The target is an HMA domain-containing protein from Bacillota, or possibly one domain of it: MKKTCNIEVDCAVCAMKCEEAIKKVEGVKDCKINFIAQKMTVEADDYAAVSKNILKAAKKVEPDFEIED

The starting design is an antibody Fv, numbered sequentially along each chain: VH: EVQLVESGGGLVKPGGSLRLSCAASGYLNGNYQFHWVRQAPGKGLEWIGYIRSVHGKTHYNEKFKTRFTISVDKAKNSAYLQMNSLRAEDTAVYYCTRYEEFPSIREYWGQGTLVTVSS VL: DIQMTQSPSSLSASVGDRVTITCRASEDIRGRVAWYQQKPGKVPKLLIYDASNLQTGVPSRFSGTGSGTDYTLTISSLQPEDVATYFCQQHHRKRRTFGQGTKLEIK

This is the structural model for those sequences.
Amino acid sequence: MKKTCNIEVDCAVCAMKCEEAIKKVEGVKDCKINFIAQKMTVEADDYAAVSKNILKAAKKVEPDFEIED
Amino acid sequence: EVQLVESGGGLVKPGGSLRLSCAASGYLNGNYQFHWVRQAPGKGLEWIGYIRSVHGKTHYNEKFKTRFTISVDKAKNSAYLQMNSLRAEDTAVYYCTRYEEFPSIREYWGQGTLVTVSS
Amino acid sequence: DIQMTQSPSSLSASVGDRVTITCRASEDIRGRVAWYQQKPGKVPKLLIYDASNLQTGVPSRFSGTGSGTDYTLTISSLQPEDVATYFCQQHHRKRRTFGQGTKLEIK
Repeated sequence: MKKTCNIEVDCAVCAMKCEEAIKKVEGVKDCKINFIAQKMTVEADDYAAVSKNILKAAKKVEPDFEIED
Repeated sequence: EVQLVESGGGLVKPGGSLRLSCAASGYLNGNYQFHWVRQAPGKGLEWIGYIRSVHGKTHYNEKFKTRFTISVDKAKNSAYLQMNSLRAEDTAVYYCTRYEEFPSIREYWGQGTLVTVSS
Repeated sequence: DIQMTQSPSSLSASVGDRVTITCRASEDIRGRVAWYQQKPGKVPKLLIYDASNLQTGVPSRFSGTGSGTDYTLTISSLQPEDVATYFCQQHHRKRRTFGQGTKLEIK
């Protein structure tokens, strides 16, 4: 299952680091962040089960990272 | 070069509403933030909020969240500040600013538009 | 929201003096502070971003330092054209906040 969200991140390098951190979350198969579009696509079998850990992992890299939906 | 021009300021009675516009010109990237900042006469700067151009999501200073709304019209390269239930303490010069982070940090300010809230 | 407290509120100094202005955040902001200059009758101008990065076109006598909650703007040798009010702003959180400003005058 792929889930696409609007995000808010101010720095392209920060976005890349968040993407890499989210890929390491248990239950996440893949993550792509499009900085120009401010969108994130996550591939996971059960997005609801991993969503809190995704945000936690991203905020460790960039505390101001937000998922806008 | 990017230029920002605010308009829509003027005299308004307490309880009234006003809509400010911020027209951007020059080279424009597709991904930017429009911010509104105000300055009461002789006072400091107060951040109001911003809108991210690409998805239209907003973030506000909680002080203004219930009375002020920021929007963007990408076709017109313009941002707006809708101000409702105006009070005397809302008297200030209102600036729009545009923040771009990629490929390098650029920040542009308009010259401001005066809003006076008085009986 | 994060409170930004500037000190001093005003100061008067002579041309050539080293001037320091401080800004304290109510929490760790990881260097996410900007400094602005507003000359009389003018719009604010960005001087420093991310605590220490000088914006293009800003004279090298301006510098920024700090970490955690404490940040400093320094003018190494004050010039007459530096008369202005200076503001810090945190951008650690999406809801930005400004310090109250520091008015700098020449003796």

The site on the target includes strand residues N6, I7, E8, Q38 and K39, helical residues A12, F35, I36 and A37, and loops bearing the acidic D10, E62, D64, E66 and E68. All structures and outcomes here are computed predictions, untested by experiment.

In the starting design, heavy-chain R52 forms salt bridges with target E8 and D10, hydrogen-bonds to the V9 backbone and rests against Q38. Light-chain R93 grazes target D64. What is the verdict on heavy-chain R52F with light-chain R93S?

Result: Unfavourable, with weaker predicted binding. No reliable pose emerges. Losing an arginine between two carboxylates is the likely cause, though the changes are not tested separately.

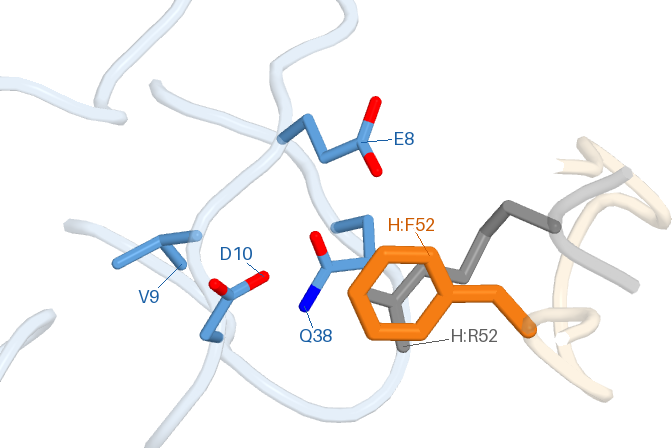
Heavy-chain R52F near target E8, V9, D10 and Q38, with the old side chain gray, the new one orange and target residues blue. The close-ups each come from a single predicted structure, whose polar contacts are dashed; the text counts only contacts that most of the models share.

Heavy-chain H55 lies against target N6 and hydrogen-bonds to E8 and the I7 backbone, while light-chain R32 pairs with target E62. How would you characterise heavy-chain H55M with light-chain R32H?

Result: Neutral: predicted binding is about the same, so the starting design stays. The methionine keeps only the N6 contact, and the histidine just brushes C14 and E62. New bonds elsewhere, including a salt bridge from heavy-chain K57 to target E68, may compensate.

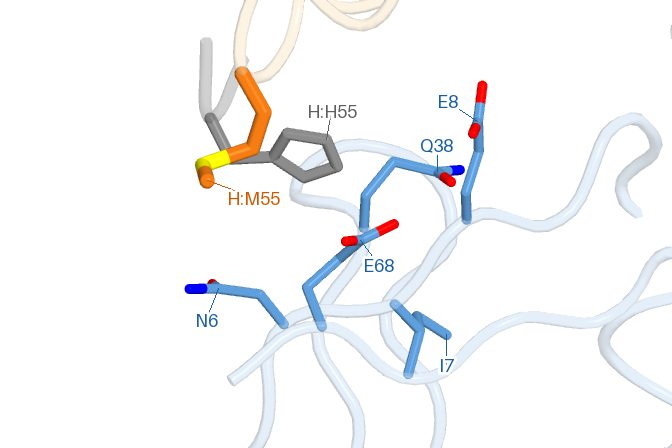
Heavy-chain H55M near target N6, I7, E8, Q38 and E68.

Heavy-chain G30 has no steady contact, and heavy-chain H55 touches target N6, I7 and E8. Does heavy-chain G30D with H55R favour or disfavour binding?

Result: It favours binding in the prediction, and both changes are carried forward. The aspartate only grazes target I36. The arginine hydrogen-bonds to the backbones of I7, A37 and Q38 and forms a salt bridge with E68, despite the positive K39 nearby. Its reach and many hydrogen-bond donors probably explain the gain, although this mutant cannot separate the changes.

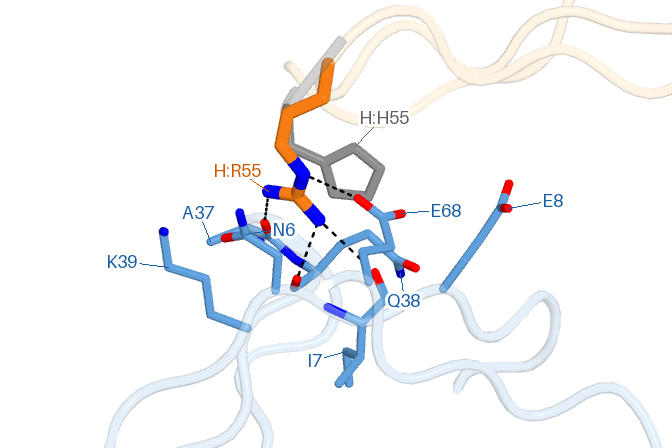
Heavy-chain H55R near target N6, I7, E8, A37, Q38, K39 and E68.

In the best design so far, light-chain R93 lies against target P63 and pairs with D64, and light-chain R96 pairs with target D10. Only improvements are worth keeping: does light-chain R93K with R96F qualify?

Result: It doesn't; predicted binding goes down. The lysine holds D64 only through its own backbone, and the phenylalanine finds no steady partner. Light-chain K94 picks up target D10, but apparently cannot make up for the lost salt bridges.

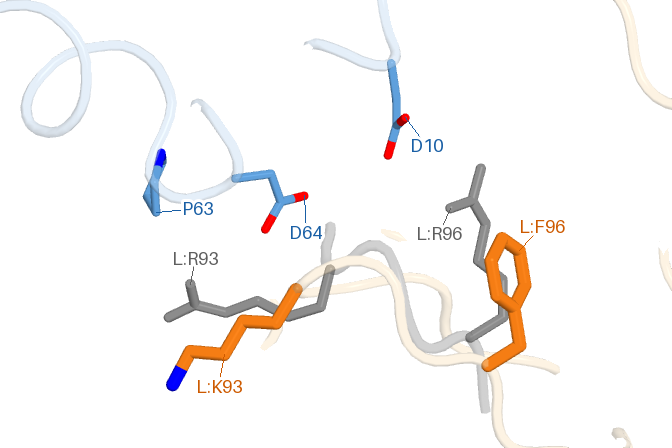
Light-chain R93K and R96F near target D10, P63 and D64.

Heavy-chain N31 hydrogen-bonds to the target's F35 backbone and touches I36, while heavy-chain R52 bridges target E8 and D10. Would heavy-chain N31E with R52Y lose grip on the target?

Result: Yes, its predicted grip loosens greatly, leaving no dependable pose. Adding a negative charge and removing a positive one plausibly suits this acidic surface poorly. Both aromatic replacements of heavy-chain R52 fare badly, though each comes with another change.

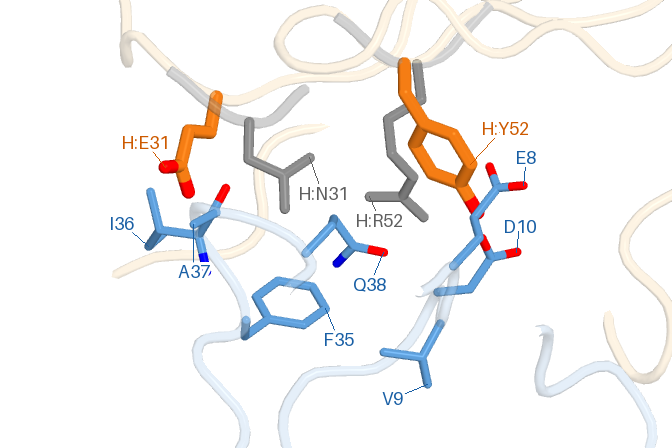
Heavy-chain R52Y and N31E, laid onto the earlier design's pose, near target E8, V9, D10, F35, I36, A37 and Q38.

Heavy-chain N29, in CDR-H1, makes no steady contact with the target. What is the verdict on heavy-chain N29L?

Result: Unfavourable, with weaker predicted binding. The leucine makes no lasting contact either, so the contacts do not explain the loss.

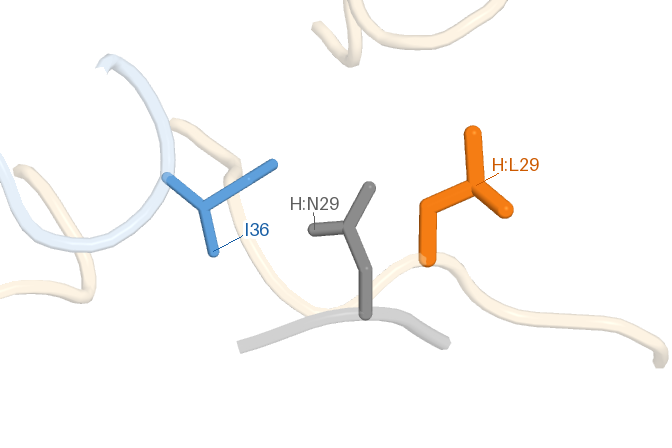
Heavy-chain N29L near target I36.

Heavy-chain R55 engages target N6, I7, A37, Q38 and E68, and heavy-chain H59 hydrogen-bonds to target E8. How would you characterise heavy-chain R55M with H59D?

Result: Unfavourable: predicted binding suffers badly, and the model finds no convincing pose. Methionine cannot supply arginine's polar bonds, yet it was tolerated earlier in place of histidine. Placing an aspartate beside target E8 may therefore add considerably to the damage.

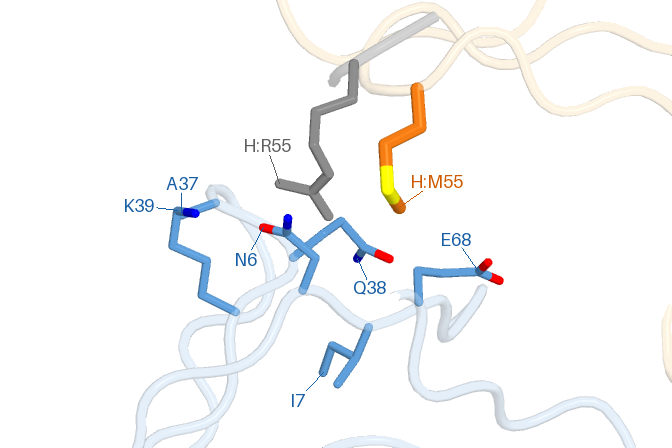
Heavy-chain R55M near target N6, I7, A37, Q38, K39 and E68.

Light-chain R32 forms a salt bridge with target E62. Does light-chain R32Y favour or disfavour binding?

Result: It disfavours binding in the prediction. The tyrosine hydrogen-bonds to E62, and heavy-chain R52 and K57 lose bonds to target V9 and E66, respectively. The charge pair probably helps, though the earlier mutant with histidine here suggests that its loss can be offset.

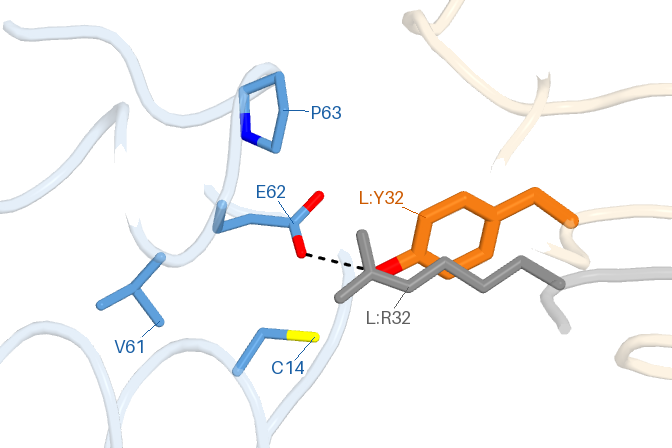
Light-chain R32Y near target C14, V61, E62 and P63.

Heavy-chain L28 has no steady contact. Light-chain K94 lies against target E8 and D64, sharing backbone hydrogen bonds with the latter. Does heavy-chain L28T with light-chain K94R qualify as an improvement?

Result: It qualifies; predicted binding goes up, and both changes are kept. The threonine has no lasting contact, while the arginine retains the D64 bonds and adds salt bridges to E8 and D10. Its broad guanidinium group, able to span both carboxylates, is the likelier contributor.

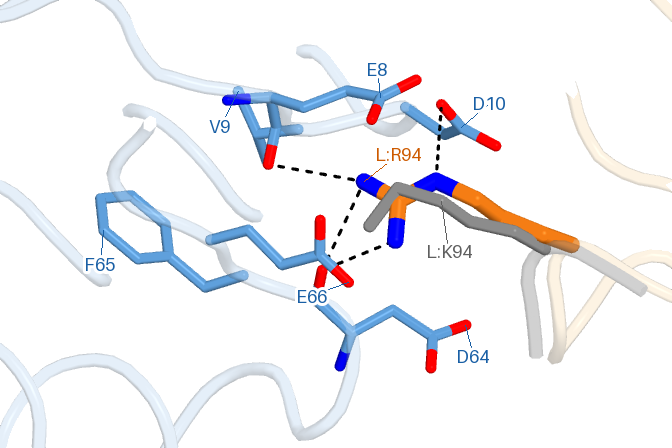
Light-chain K94R near target E8, V9, D10, D64, F65 and E66.

Heavy-chain R55 bonds to target E68 and the I7, A37 and Q38 backbones. Heavy-chain E101 rests on target C11 and F35 and hydrogen-bonds to the A12 backbone. Would heavy-chain R55K with E101D lose grip?

Result: Yes, its predicted grip loosens sharply. The aspartate keeps the glutamate's contacts, but the lysine bonds only to N6 and the Q38 backbone. Light-chain R94 also loses its salt bridge to target D10. Positive charge alone seems insufficient at heavy-chain 55, though the aspartate may share responsibility.

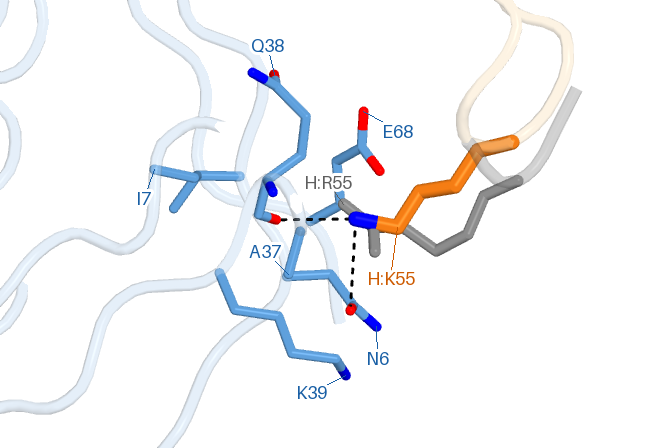
Heavy-chain R55K near target N6, I7, A37, Q38, K39 and E68.

Heavy-chain V54 rests against target Q38, and light-chain R94 holds target E8, D10 and D64. What is the verdict on heavy-chain V54F with light-chain R94S?

Result: Unfavourable, with much weaker predicted binding and a shifted pose. The phenylalanine just brushes A37. The serine hydrogen-bonds to D10 and D64 but forms no salt bridges, and heavy-chain R55 loses its bond to target A37. Added bulk, lost charge or both could be responsible.

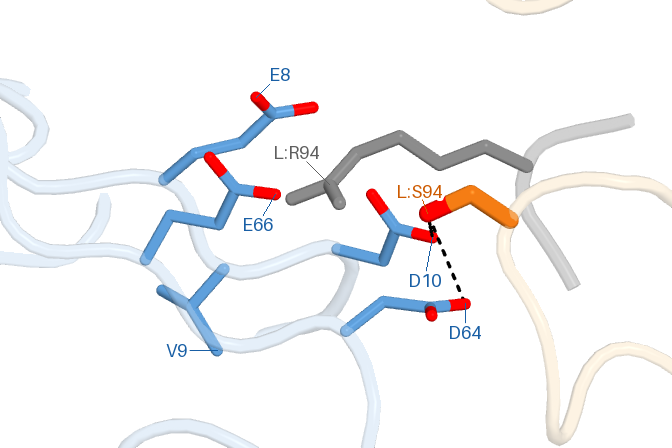
Light-chain R94S near target E8, V9, D10, D64 and E66.

Heavy-chain E101 touches target C11 and F35 and hydrogen-bonds to the A12 backbone. How would you characterise heavy-chain E101N?

Result: Favourable: predicted binding improves, and this becomes the best design so far. The asparagine keeps those contacts, while heavy-chain N29 now touches target I36 and heavy-chain F102 reaches target A12. A neutral amide probably helps by preserving the hydrogen bond without a negative charge near target D10.

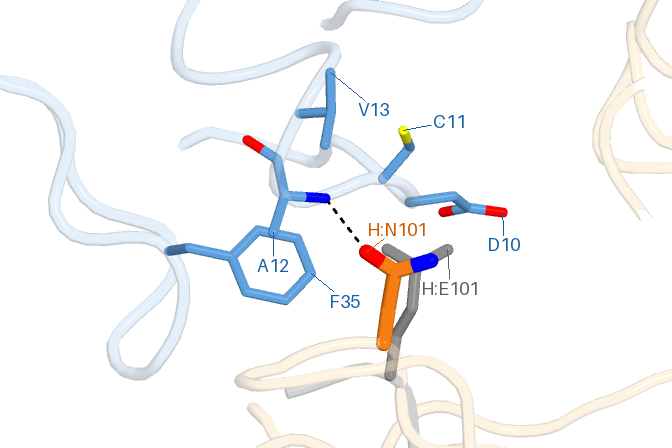
Heavy-chain E101N near target D10, C11, A12, V13 and F35.

Heavy-chain Y50 hydrogen-bonds to target D10, and light-chain R94 pairs with target E8 and D10. Does heavy-chain Y50L with light-chain R94K favour or disfavour binding?

Result: It disfavours binding in the prediction. The leucine has no steady contact, and the lysine forms its salt bridge with D64 instead. Other binder residues gain hydrogen bonds to D10, apparently without making up the loss. This again fits a preference for arginine at light-chain 94.

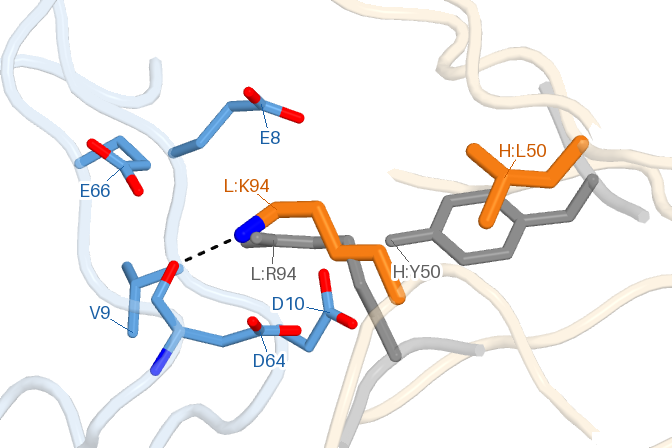
Light-chain R94K and heavy-chain Y50L near target E8, V9, D10, D64 and E66.

Heavy-chain S53 has no steady contact, while heavy-chain F102 covers target A12, F35 and I36. Does heavy-chain S53N with F102G qualify as an improvement?

Result: It doesn't; predicted binding goes down. The asparagine finds no partner, the glycine scarcely reaches A12, and heavy-chain N29 loses target I36. Uncovering this hydrophobic patch is the probable cost.

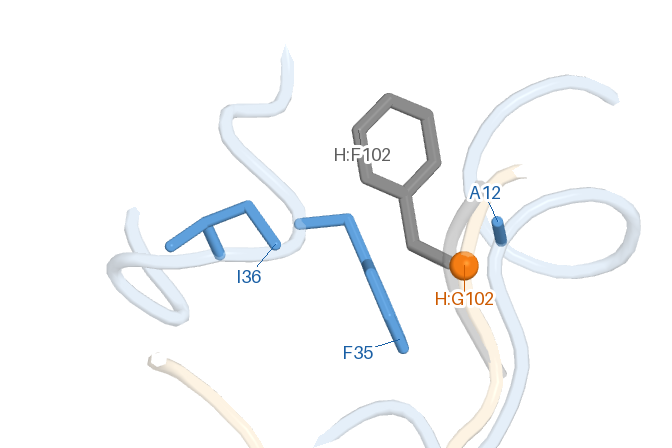
Heavy-chain F102G near target A12, F35 and I36.

Heavy-chain R55 bonds to target I7, A37, Q38 and E68, and heavy-chain N101 contacts target C11, A12 and F35. Would heavy-chain R55I with N101T lose grip?

Result: Yes, its predicted grip loosens greatly. The isoleucine lies against E8 and Q38 without polar bonds, and the threonine keeps only C11. Heavy-chain R52 also loses its salt bridge to target E8. Both branched side chains give up hydrogen bonds to the target's backbone, so either may contribute.

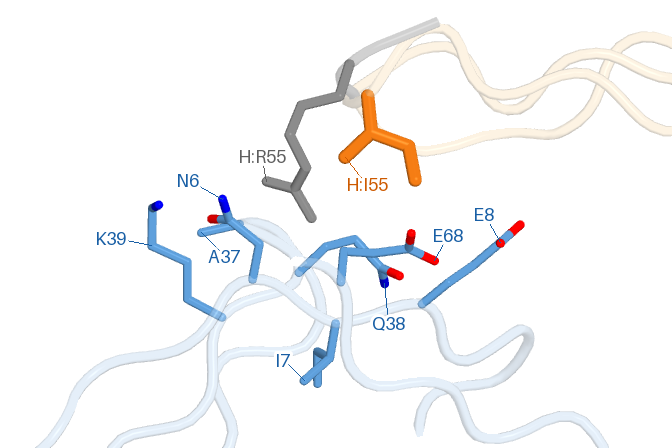
Heavy-chain R55I near target N6, I7, E8, A37, Q38, K39 and E68.

Heavy-chain R55 rests on target N6, pairs with E68 and bonds to the I7, A37 and Q38 backbones. What is the verdict on heavy-chain R55N alone?

Result: Unfavourable, with far weaker predicted binding. The asparagine only skims I7 and Q38, and heavy-chain K57 pairing with target E68 does not rescue it. This single change shows how much the design depends on the arginine, probably because a short, neutral amide cannot span its partners.

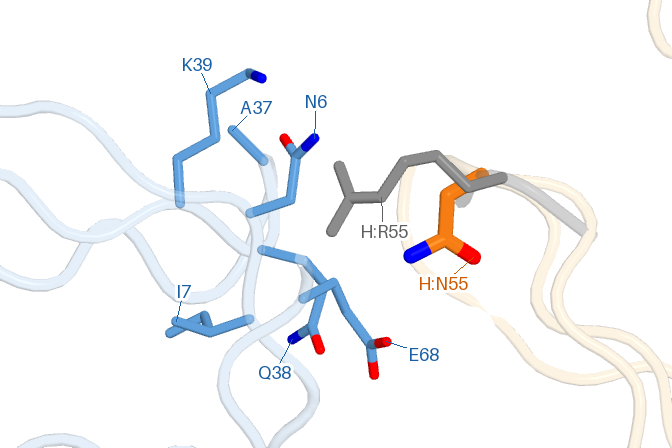
Heavy-chain R55N near target N6, I7, A37, Q38, K39 and E68.

The best design overall carries heavy-chain L28T, G30D, H55R and E101N with light-chain K94R. It has a confidently modelled interface and is predicted to bind far better than the starting design: VH: EVQLVESGGGLVKPGGSLRLSCAASGYTNDNYQFHWVRQAPGKGLEWIGYIRSVRGKTHYNEKFKTRFTISVDKAKNSAYLQMNSLRAEDTAVYYCTRYENFPSIREYWGQGTLVTVSS VL: DIQMTQSPSSLSASVGDRVTITCRASEDIRGRVAWYQQKPGKVPKLLIYDASNLQTGVPSRFSGTGSGTDYTLTISSLQPEDVATYFCQQHHRRRRTFGQGTKLEIK

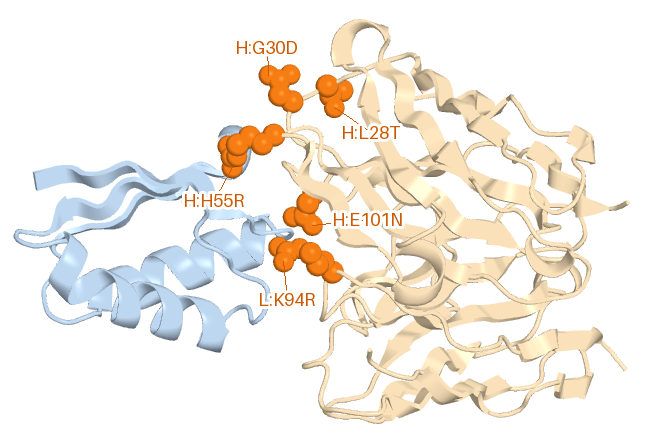
The whole final complex, with the target pale blue, the binder pale orange and side chains that differ from the start as orange spheres.

For this target, the predictions favour arginines that reach several partners at once. The clearest case is heavy-chain R55, which joins target E68 to the backbones of I7, A37 and Q38. Heavy-chain R52 and light-chain R94 converge on target E8 and D10, supported by hydrogen bonds from heavy-chain Y50 and H59. Light-chain R32 and R93 meet target E62 and D64.

Around target A12, F35 and I36, the predictions favour a large hydrophobic side chain at heavy-chain 102 and neutral amides at heavy-chain 31 and 101 that bond to the target's backbone. They argue against replacing the central arginines, even with lysine at heavy-chain 55 or light-chain 94. With less certainty, since those changes come in pairs, they also argue against acidic residues at heavy-chain 31 or 59 and extra bulk at heavy-chain 54.